The surface in question belongs to the antitoxin component of a toxin-antitoxin system from Prevotella disiens. The binder, a nanobody, covered a helical face with three kinds of ground on it. In the middle lay a greasy strip: A23 and L24, with S20 beside them, and L81 and L84 on a neighboring helix. At one end was an acidic cluster, E27, D28 and E32, with G30 among them. At the other end D17 and K21 put opposite charges close together.

No binding was measured for this talk: the structures and the outcomes alike are computed predictions.

Target sequence: MNIEYKNIELDKKRINDLASKVALMLEDEGVEGNEALAVLGCTSAFEMFYLATLKHVSPSEFYVLYNKILNTFYDESCVKLLKLENKQNNKKGGEQ

Starting nanobody: EVQLQASGGGLVQAGGSLRLSCAASGSSYDVKYMAWYRQSPGKERELVAKSALIFKQYADSVKGRFTISNDAAKNTVDLQMNSLKPEDTAVYYCNALVKSKDPGSGERFHVWGQGTQVTVSS

Here is the predicted structure of the unmutated complex.
């Protein structure tokens, strides 16, 4: 299953696998919460500028692409989290 | 403190399946992720699979054959091992990355369970 935008095709499975490695690496580094979001946001901003420079286009073109990618995976994550909550069936065990 | 109890090892023929289970107990720490490692004779301990919430990571040698899953209601992490090969023979160790619940500490460290032997015969 792939993400397509303006002739760009991305392998969603490969991206999910790599994103999982990144997320778990941040936990190993003690990076969590708003700091994790800031690190990922900062990295994404640098990448947009770098790619725009390589392609001789405005960074705004990669900003649009990034938002489409973000929306796709945000929606997918919401689905995954709802499935996890349903499996818990309101046991109220808490985090211990 | 967190204690890890692993179970489910055994002897199985090549092509068979086993399911390992690891239960975390304790109230002093938050479990950030849980993982399975393995160690074959003469080799270093290696990561098999790691999981937190929706994030999962697998060693290349087990992708497509092994599945890690969490059960928050049971405080367990399981490793379903399908299509087992002789090279999967090892002692399997459960691991958790934990963080102190002490508000000022933030201390992080790994907790290890006892090993469980998995033997895959030809």
């Amino acid at each position: 299953m792939n993400i397509e935008y303006k002739n760009i095709e991305l392998d969603k499975k490969r991206i999910n696998d790599l994103a999982s490695k990144v997320a778990l690496m941040l936990e190993d580094e003690g990076v969590e919460g708003n700091e994790a979001l800031a690190v990922l946001g900062c990295t994404s901003a640098f990448e947009m500028f770098y790619l725009a420079t390589l392609k001789h286009v405005s960074p705004s073109e990669f900003y649009v692409l990034y938002n489409k990618i973000l929306n796709t995976f945000y929606d997918e994550s919401c689905v995954k989290l709802l499935k996890l909550e349903n499996k818990q069936n309101n046991k109220k065990g808490g985090e211990q | 403190e967190v204690q890890l109890q692993a179970s489910g090892g055994g002897l199985v023929q090549a092509g068979g399946s086993l399911r390992l289970s690891c239960a975390a107990s304790g109230s002093s720490y938050d479990v950030k992720y849980m993982a399975w490692y393995r160690q074959s004779p003469g080799k270093e301990r290696e990561l098999v699979a790691k999981s937190a919430l929706i994030f999962k990571q697998y060693a290349d040698s087990v992708k497509g054959r092994f599945t890690i899953s969490n059960d928050a209601a049971k405080n367990t992490v399981d490793l379903q091992m399908n299509s087992l090969k002789p090279e999967d023979t090892a002692v399997y160790y459960c691991n958790a990355l934990v963080k102190s619940k002490d508000p000022g500490s933030g201390e992080r460290f790994h907790v290890w369970g006892q090993g469980t032997q998995v033997t895959v015969s030809s």

Residues are numbered in order along each chain, not by an antibody scheme. At the start, the binder's K32 and Y33 in CDR1 and L97, K99 and R108 in CDR3 faced the acidic end. In CDR2, K50, L53, I54 and F55 covered the greasy middle, while K56 and Q57 reached S20 and K21. This design was the first current lead.

## Step 1: K32R + Q57H

This step paired K32R in CDR1 with Q57H in CDR2. The pair was predicted to bind more weakly than the current lead, by a plain margin, so the lead stayed. K32 had rested on the target's E27 and formed a salt bridge with E32; R32 kept both and added a salt bridge with E27. H57 still sat against K21, as Q57 had. The contacts therefore looked no poorer, and they don't explain the loss.

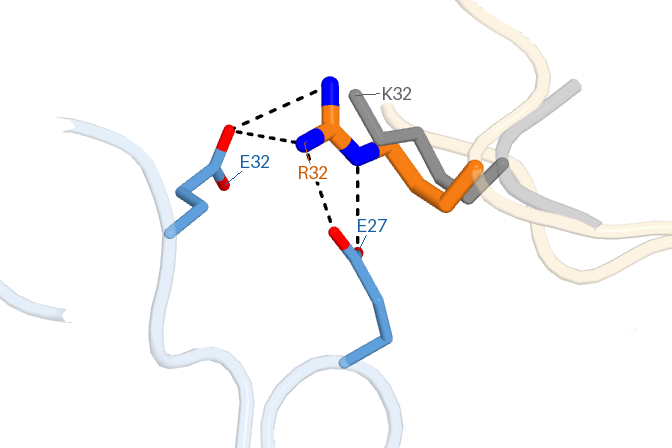
K32R on the binder, with the old side chain in gray, the new one in orange, and the target's E27 and E32 in blue. Each close-up shows one of several predicted models, with close polar atoms joined by dashes; the discussion ignores those that don't recur across predictions.

## Step 2: F55N + K99S

Here the substitutions were F55N in CDR2 and K99S in CDR3. The predicted effect was strongly negative, and neither was carried forward. F55 had covered the target's S20, A23 and L24, and K99 had paired with E32. The variant's own placement was too uncertain to read new contacts from. A likely reason is that a small polar residue suits the greasy strip poorly, and serine has no charge to offer E32. The two losses can't be separated.

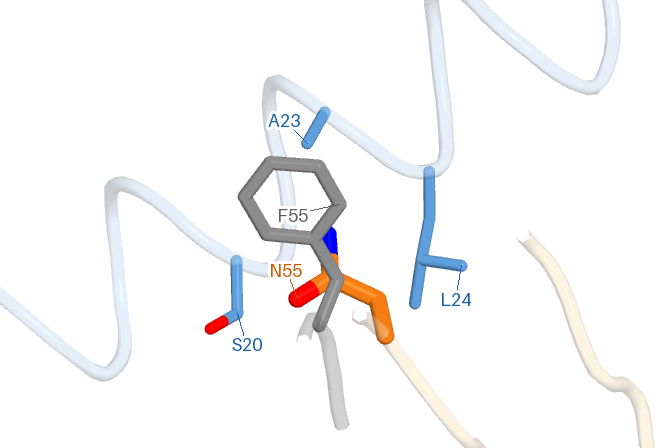
F55N on the binder, beside the target's S20, A23 and L24.

## Step 3: L97P + K99L

Both substitutions fell in CDR3: L97P and K99L. The calculation disfavored them heavily, and the current lead was unchanged. L97 had leaned on the target's E27, and K99 had held its salt bridge with E32. No dependable structure came back for the pair. Leucine at 99 cannot make a salt bridge, which probably hurt next to E32, though proline at 97 may have done as much harm.

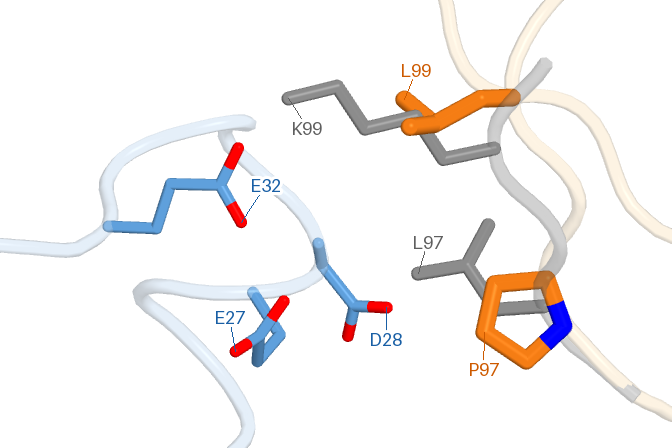
L97P and K99L laid onto the earlier design's pose, with the target's E27, D28 and E32.

## Step 4: K32F + F55Y

K32F in CDR1 was joined with F55Y in CDR2. Together they were predicted to bind far more weakly, and the lead stayed in place. K32 had been the partner of the target's E32, and phenylalanine carries no charge to replace it. F55Y was a smaller change, adding a hydroxyl to a ring that had covered S20, A23 and L24. The lost charge is the easier part to explain, but the modelled position was unreliable and the blame can't be assigned.

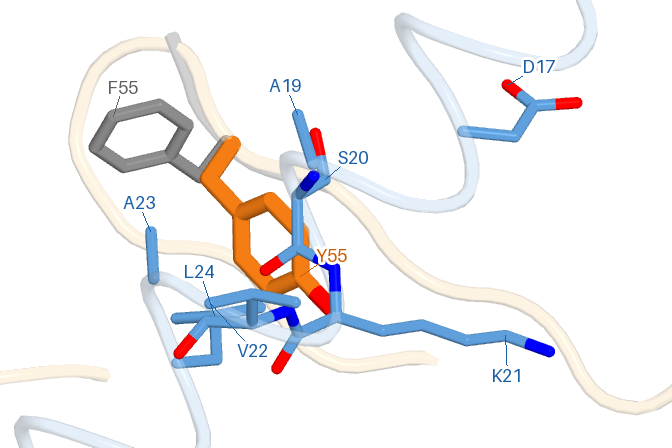
F55Y laid onto the earlier design's pose, near the target's S20, K21, A23 and L24.

## Step 5: G26D + K101T

G26D in CDR1 and K101T in CDR3 came next. The predicted effect was negative, and large; the current lead held. Neither G26 nor K101 had a steady contact with the target beforehand, and the variant's pose was too doubtful to show a new one. The contacts simply don't account for this result. It does warn that a position away from the visible interface is not automatically free to change.

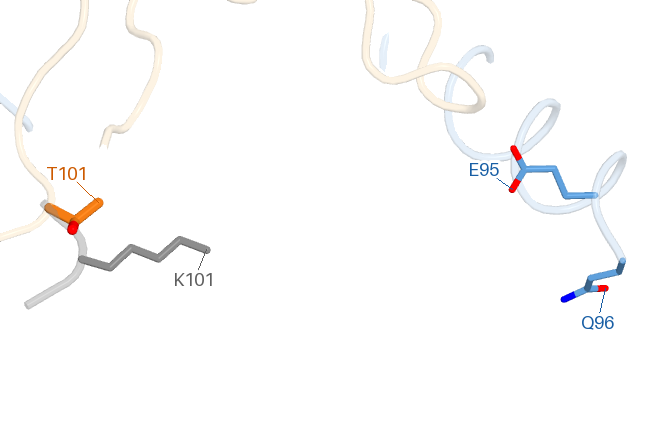
K101T on the binder, with the target's E95 and Q96.

## Step 6: L53Q + L97I

This pair was L53Q in CDR2 and L97I in CDR3. It was strongly disfavored by the calculation and was dropped. L53 had sat against the target's L81 and L84, while L97 had touched E27. Glutamine is polar, so it was probably a poor match for two leucines. Isoleucine is close to leucine in size and greasiness, yet its share of the damage remains unknown, since the model could not settle on a pose.

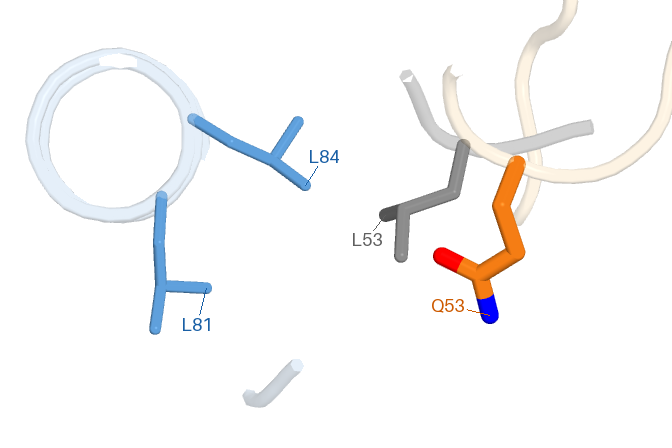
L53Q on the binder, facing the target's L81 and L84.

## Step 7: Y29F + Y33V

Two CDR1 tyrosines were replaced, as Y29F and Y33V. The variant was predicted to bind more weakly, by a plain margin, and the current lead remained. Residue 29 had no steady contact before or after. Y33 had covered the target's L24, E27 and D28 and hydrogen-bonded to D28; V33 kept only L24. K32 also lost its packing on E27, and K56 its backbone hydrogen bond to S20. Valine is smaller and has no hydroxyl, which likely explains the thinner contact at 33.

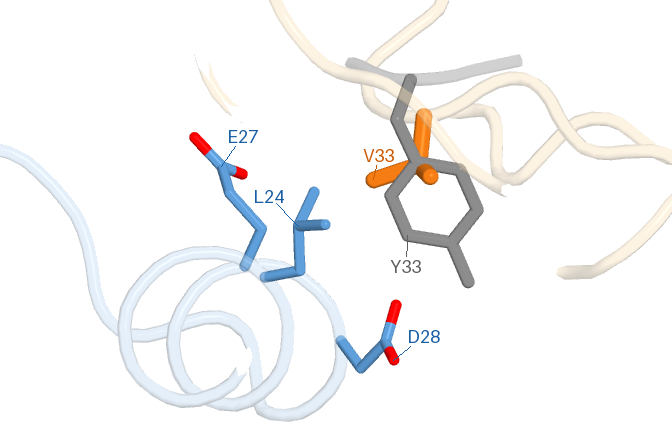
Y33V on the binder, with the target's L24, E27 and D28.

## Step 8: L97E + R108P

CDR3 took both substitutions, L97E and R108P. The pair was predicted to bind far more weakly, leaving the lead as it was. R108 had been a busy residue: salt bridges with the target's E27 and E32, a hydrogen bond to the backbone of E27, and packing on G30. Proline has no charge for those acids, and glutamate at 97 brought a negative charge toward E27. Charge probably counted against both, though the new pose was not credible enough to check.

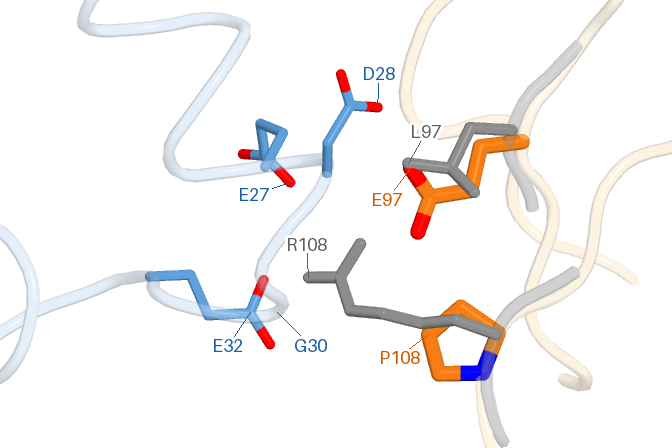
L97E and R108P laid onto the earlier design's pose, with the target's E27, D28, G30 and E32.

## Step 9: Y33F + L97V

Y33F in CDR1 was tried with L97V in CDR3. The calculation disfavored the combination by a wide margin, and neither was kept. Phenylalanine retains the ring of Y33 but not its hydroxyl, so the hydrogen bond to the target's D28 could no longer form. That may be part of the cost. Valine is also a shorter side chain than the leucine that had rested on E27. With no trustworthy placement, the two effects stay tangled.

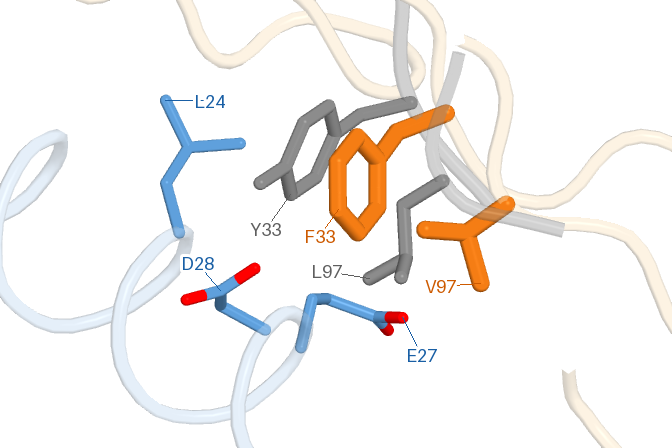
Y33F and L97V on the binder, around the target's L24, E27 and D28.

## Step 10: A52Y + F55T

Within CDR2, A52Y was combined with F55T. The predicted effect was negative and large, so the current lead carried on. A52 had made only a marginal contact with the target's L24, whereas F55 had covered S20, A23 and L24. Threonine is smaller and more polar than phenylalanine, a probable drawback on that strip. The far bulkier tyrosine at 52 could also have disturbed the fit, and the modelling left the new arrangement unresolved.

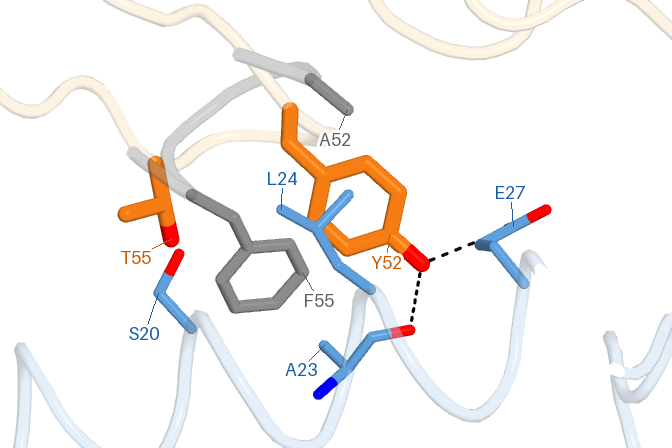
A52Y and F55T on the binder, near the target's S20, A23, L24 and E27.

## Step 11: Y33R + L97N

Y33R in CDR1 and L97N in CDR3 were the next substitutions. They were predicted to bind far more weakly than the current lead, which stayed. On charge alone, arginine might have seemed welcome beside the target's E27 and D28. But Y33 had also packed on L24, and arginine gives up the aromatic ring, which may have mattered more. L97N was changed at the same time, and the pose was too vague to tell the two apart.

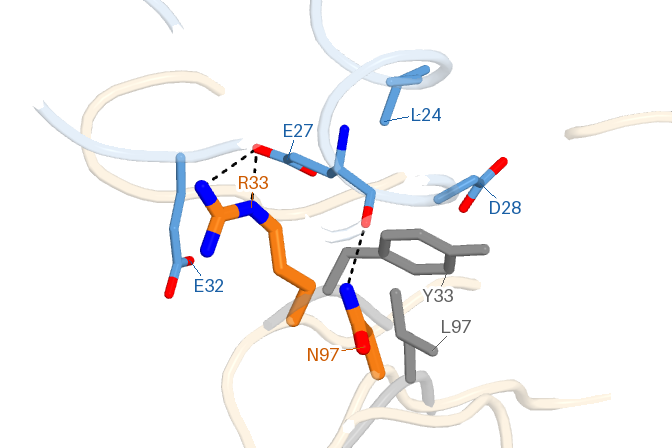
Y33R and L97N on the binder, with the target's L24, E27, D28 and E32.

## Step 12: K32R + L97H

K32R returned in CDR1, now with L97H in CDR3. This pair was predicted to bind more tightly, by a plain margin, and became the current lead. R32 again paired with the target's E27 and E32. H97 exchanged leucine's packing on E27 for a hydrogen bond to that residue's backbone, and K99 now also packed on E32. Histidine's polar ring, able to form hydrogen bonds, plausibly suited this spot better than leucine, although neither substitution was tested alone.

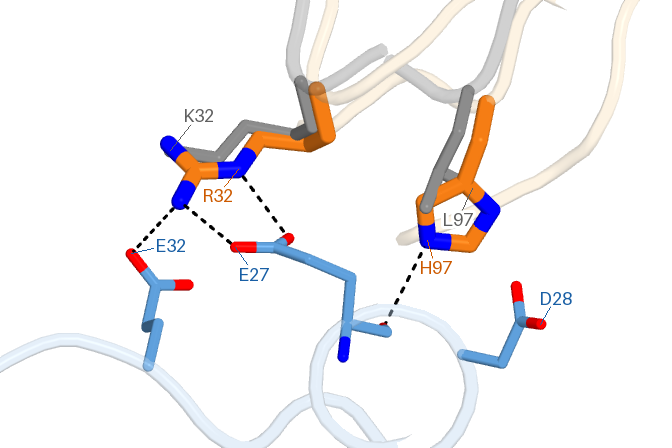
K32R and L97H on the binder, with the target's E27, D28 and E32.

## Step 13: L53V + Q57H

Both substitutions were in CDR2: L53V, and Q57H for a second time. The pair was favored by the calculation, plainly so, and was carried forward. V53 made only slight contact with the target's L81 and L84, less than L53 had. H57, though, hydrogen-bonded to D17 and packed on D17, S20 and K21. Y58 gained a backbone hydrogen bond to D17, K63 a salt bridge with D17, and H97 packing on E27, while K50 lost its salt bridge with D28. The new contacts around D17 probably outweighed the losses.

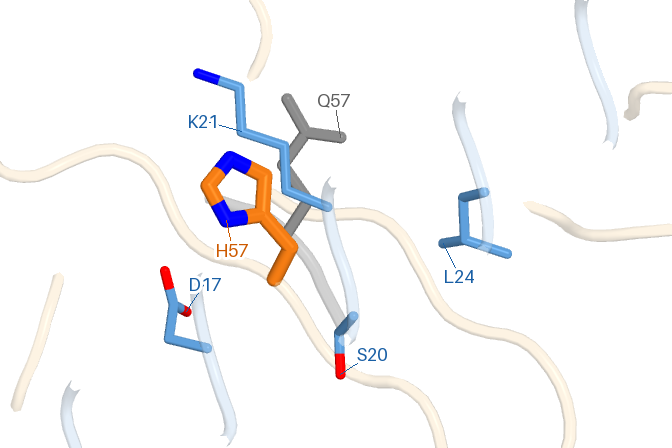
Q57H on the binder, with the target's D17, S20, K21 and L24.

## Step 14: V53Y + H110K

V53Y in CDR2 went together with H110K in CDR3. The predicted effect was strongly negative, and the lead kept V53 and H110. Both had made only light contact, V53 with the target's L81 and L84, and H110 with D28. Tyrosine is much larger than valine and may not have fitted there. Lysine near D28 looked reasonable by charge, so the contacts don't explain that half, and the variant's pose was not dependable.

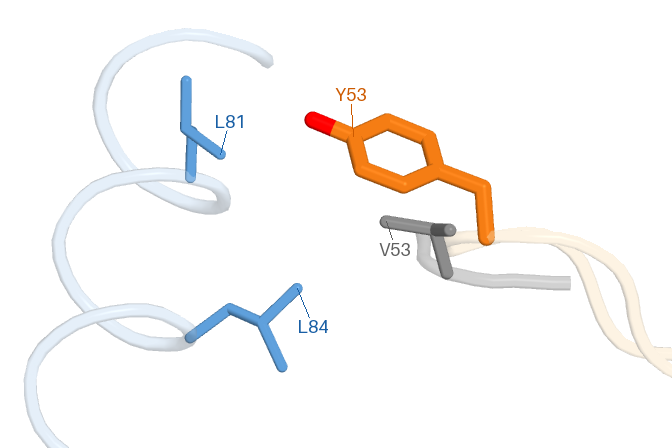
V53Y on the binder, facing the target's L81 and L84.

## Step 15: K50S + I54T

K50S and I54T were both CDR2 substitutions. The calculation came out heavily against them, and they were left behind. In the current lead, K50 packed on the target's L24, and I54 packed on S77, K80 and L81. Serine is much shorter than lysine, and threonine is more polar than isoleucine, so a loss of greasy contact is the likely reason. How much each contributed is unknown, as the model was unsure of the new position.

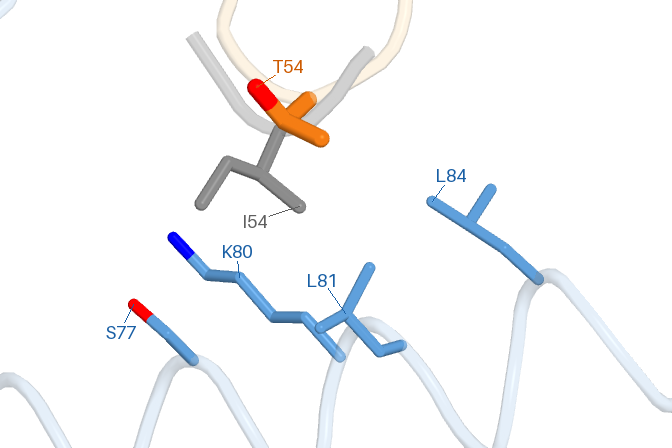
I54T on the binder, with the target's S77, K80, L81 and L84.

## Step 16: F55L + Y58F

In CDR2 again, F55L was paired with Y58F. The pair was predicted to bind more tightly, by a plain margin, and became the current lead. L55 still covered the target's S20 and L24 but let go of A23. F58 kept the backbone hydrogen bond to D17, which doesn't depend on the tyrosine hydroxyl. Elsewhere I54 lost its contact with L81, and the binder's D71 lost a salt bridge with the target's K91. On contacts alone this looked like a small retreat, so the gain goes unexplained.

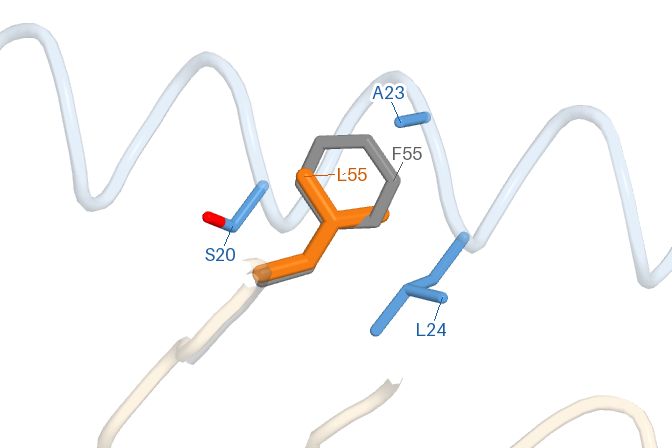
F55L on the binder, with the target's S20, A23 and L24.

## Step 17: K56E + F58Y

K56E was tried with F58Y, which put back the earlier tyrosine. The calculation saw practically no difference, and the current lead was retained. E56 kept the backbone hydrogen bond to the target's S20, Y58 kept its own to D17, and I54 regained packing on L81. Since both hydrogen bonds came from the binder's backbone, the side chains there probably mattered little, even with a charge reversed at 56.

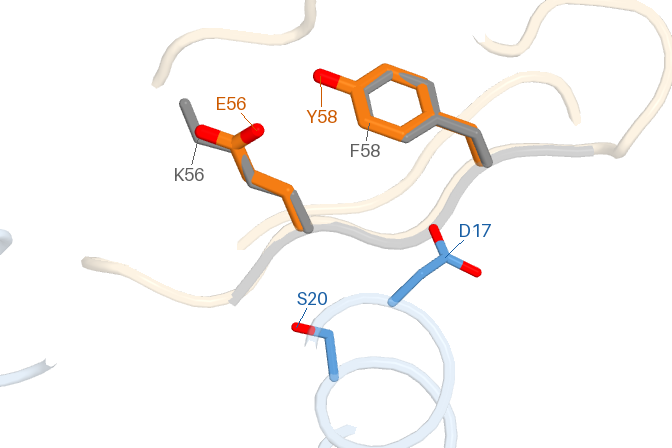
K56E and F58Y on the binder, with the target's D17 and S20.

## Step 18: R32H + L55I

R32H in CDR1 was combined with L55I in CDR2. Together they were predicted to bind far more weakly, and the current lead stood. R32 had paired with the target's E27 and E32; histidine is smaller and usually carries less positive charge, a probable handicap there. L55I kept a greasy side chain of the same size but a different shape, against S20 and L24. Without a reliable pose, its part can't be judged.

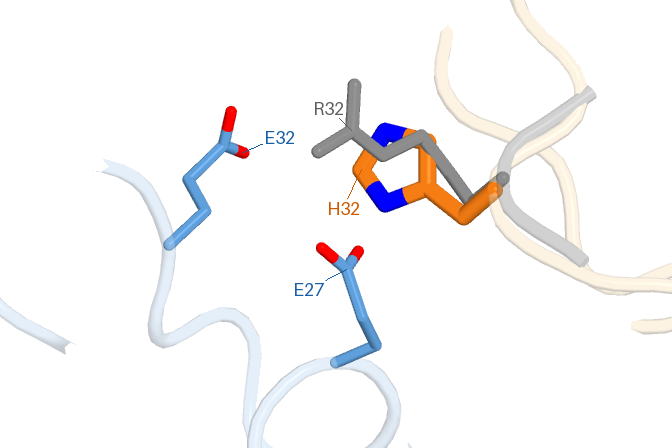
R32H laid onto the earlier design's pose, with the target's E27 and E32.

## Where the design ended up

The best design overall was the lead set at step 16. It carried K32R, L53V, F55L, Q57H, Y58F and L97H, and was predicted to bind far more tightly than the start, with moderate confidence in its modelled interface.

Final nanobody: EVQLQASGGGLVQAGGSLRLSCAASGSSYDVRYMAWYRQSPGKERELVAKSAVILKHFADSVKGRFTISNDAAKNTVDLQMNSLKPEDTAVYYCNAHVKSKDPGSGERFHVWGQGTQVTVSS

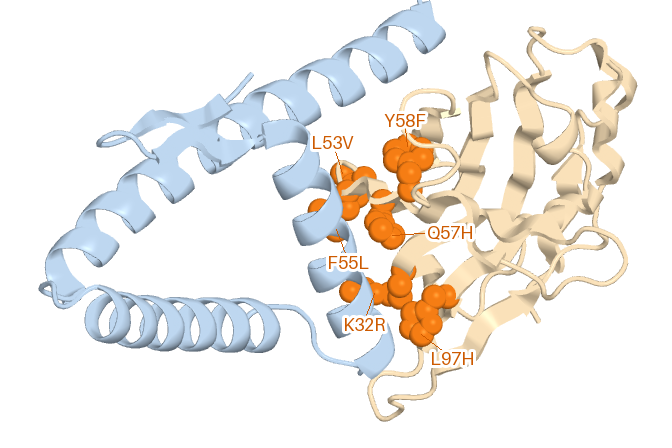
The whole final complex, with the target in pale blue, the binder in pale orange, and the side chains that differ from the start as orange spheres.

## What this target wants from a binder

The predictions favor positive charge at the acidic end. Arginine at 32, lysine at 99 and arginine at 108 answered the target's E27 and E32, and every variant that removed one of those charges did badly, though always with a partner substitution. Tyrosine at 33 is best kept: valine, phenylalanine and arginine all came out worse. At 97, histidine was the only replacement found in a favored pair; proline, isoleucine, glutamate, valine and asparagine all sat in strongly disfavored ones.

Over the greasy middle, the predictions favor isoleucine at 54 and leucine at 55. Polar residues at 55 fared badly, but so did pairs containing tyrosine or isoleucine, so greasiness alone isn't enough. Position 53 accepted valine, while glutamine and tyrosine appeared in poor pairs. Lysine at 50 is the safer choice, since its one replacement, serine, came in another.

Around D17, histidine at 57 and lysine at 63 made useful modelled contacts, but Q57H appeared in both a losing and a winning pair, so its value seems to depend on its surroundings. Positions 56 and 58 contact the target through their backbone and look more tolerant. What to avoid, then, is lost positive charge near E27 and E32, polar side chains on the greasy strip, and the assumption that residues without contacts, such as G26 and K101, can be changed freely. Most of these lessons come from paired substitutions, and single changes would be needed to firm them up.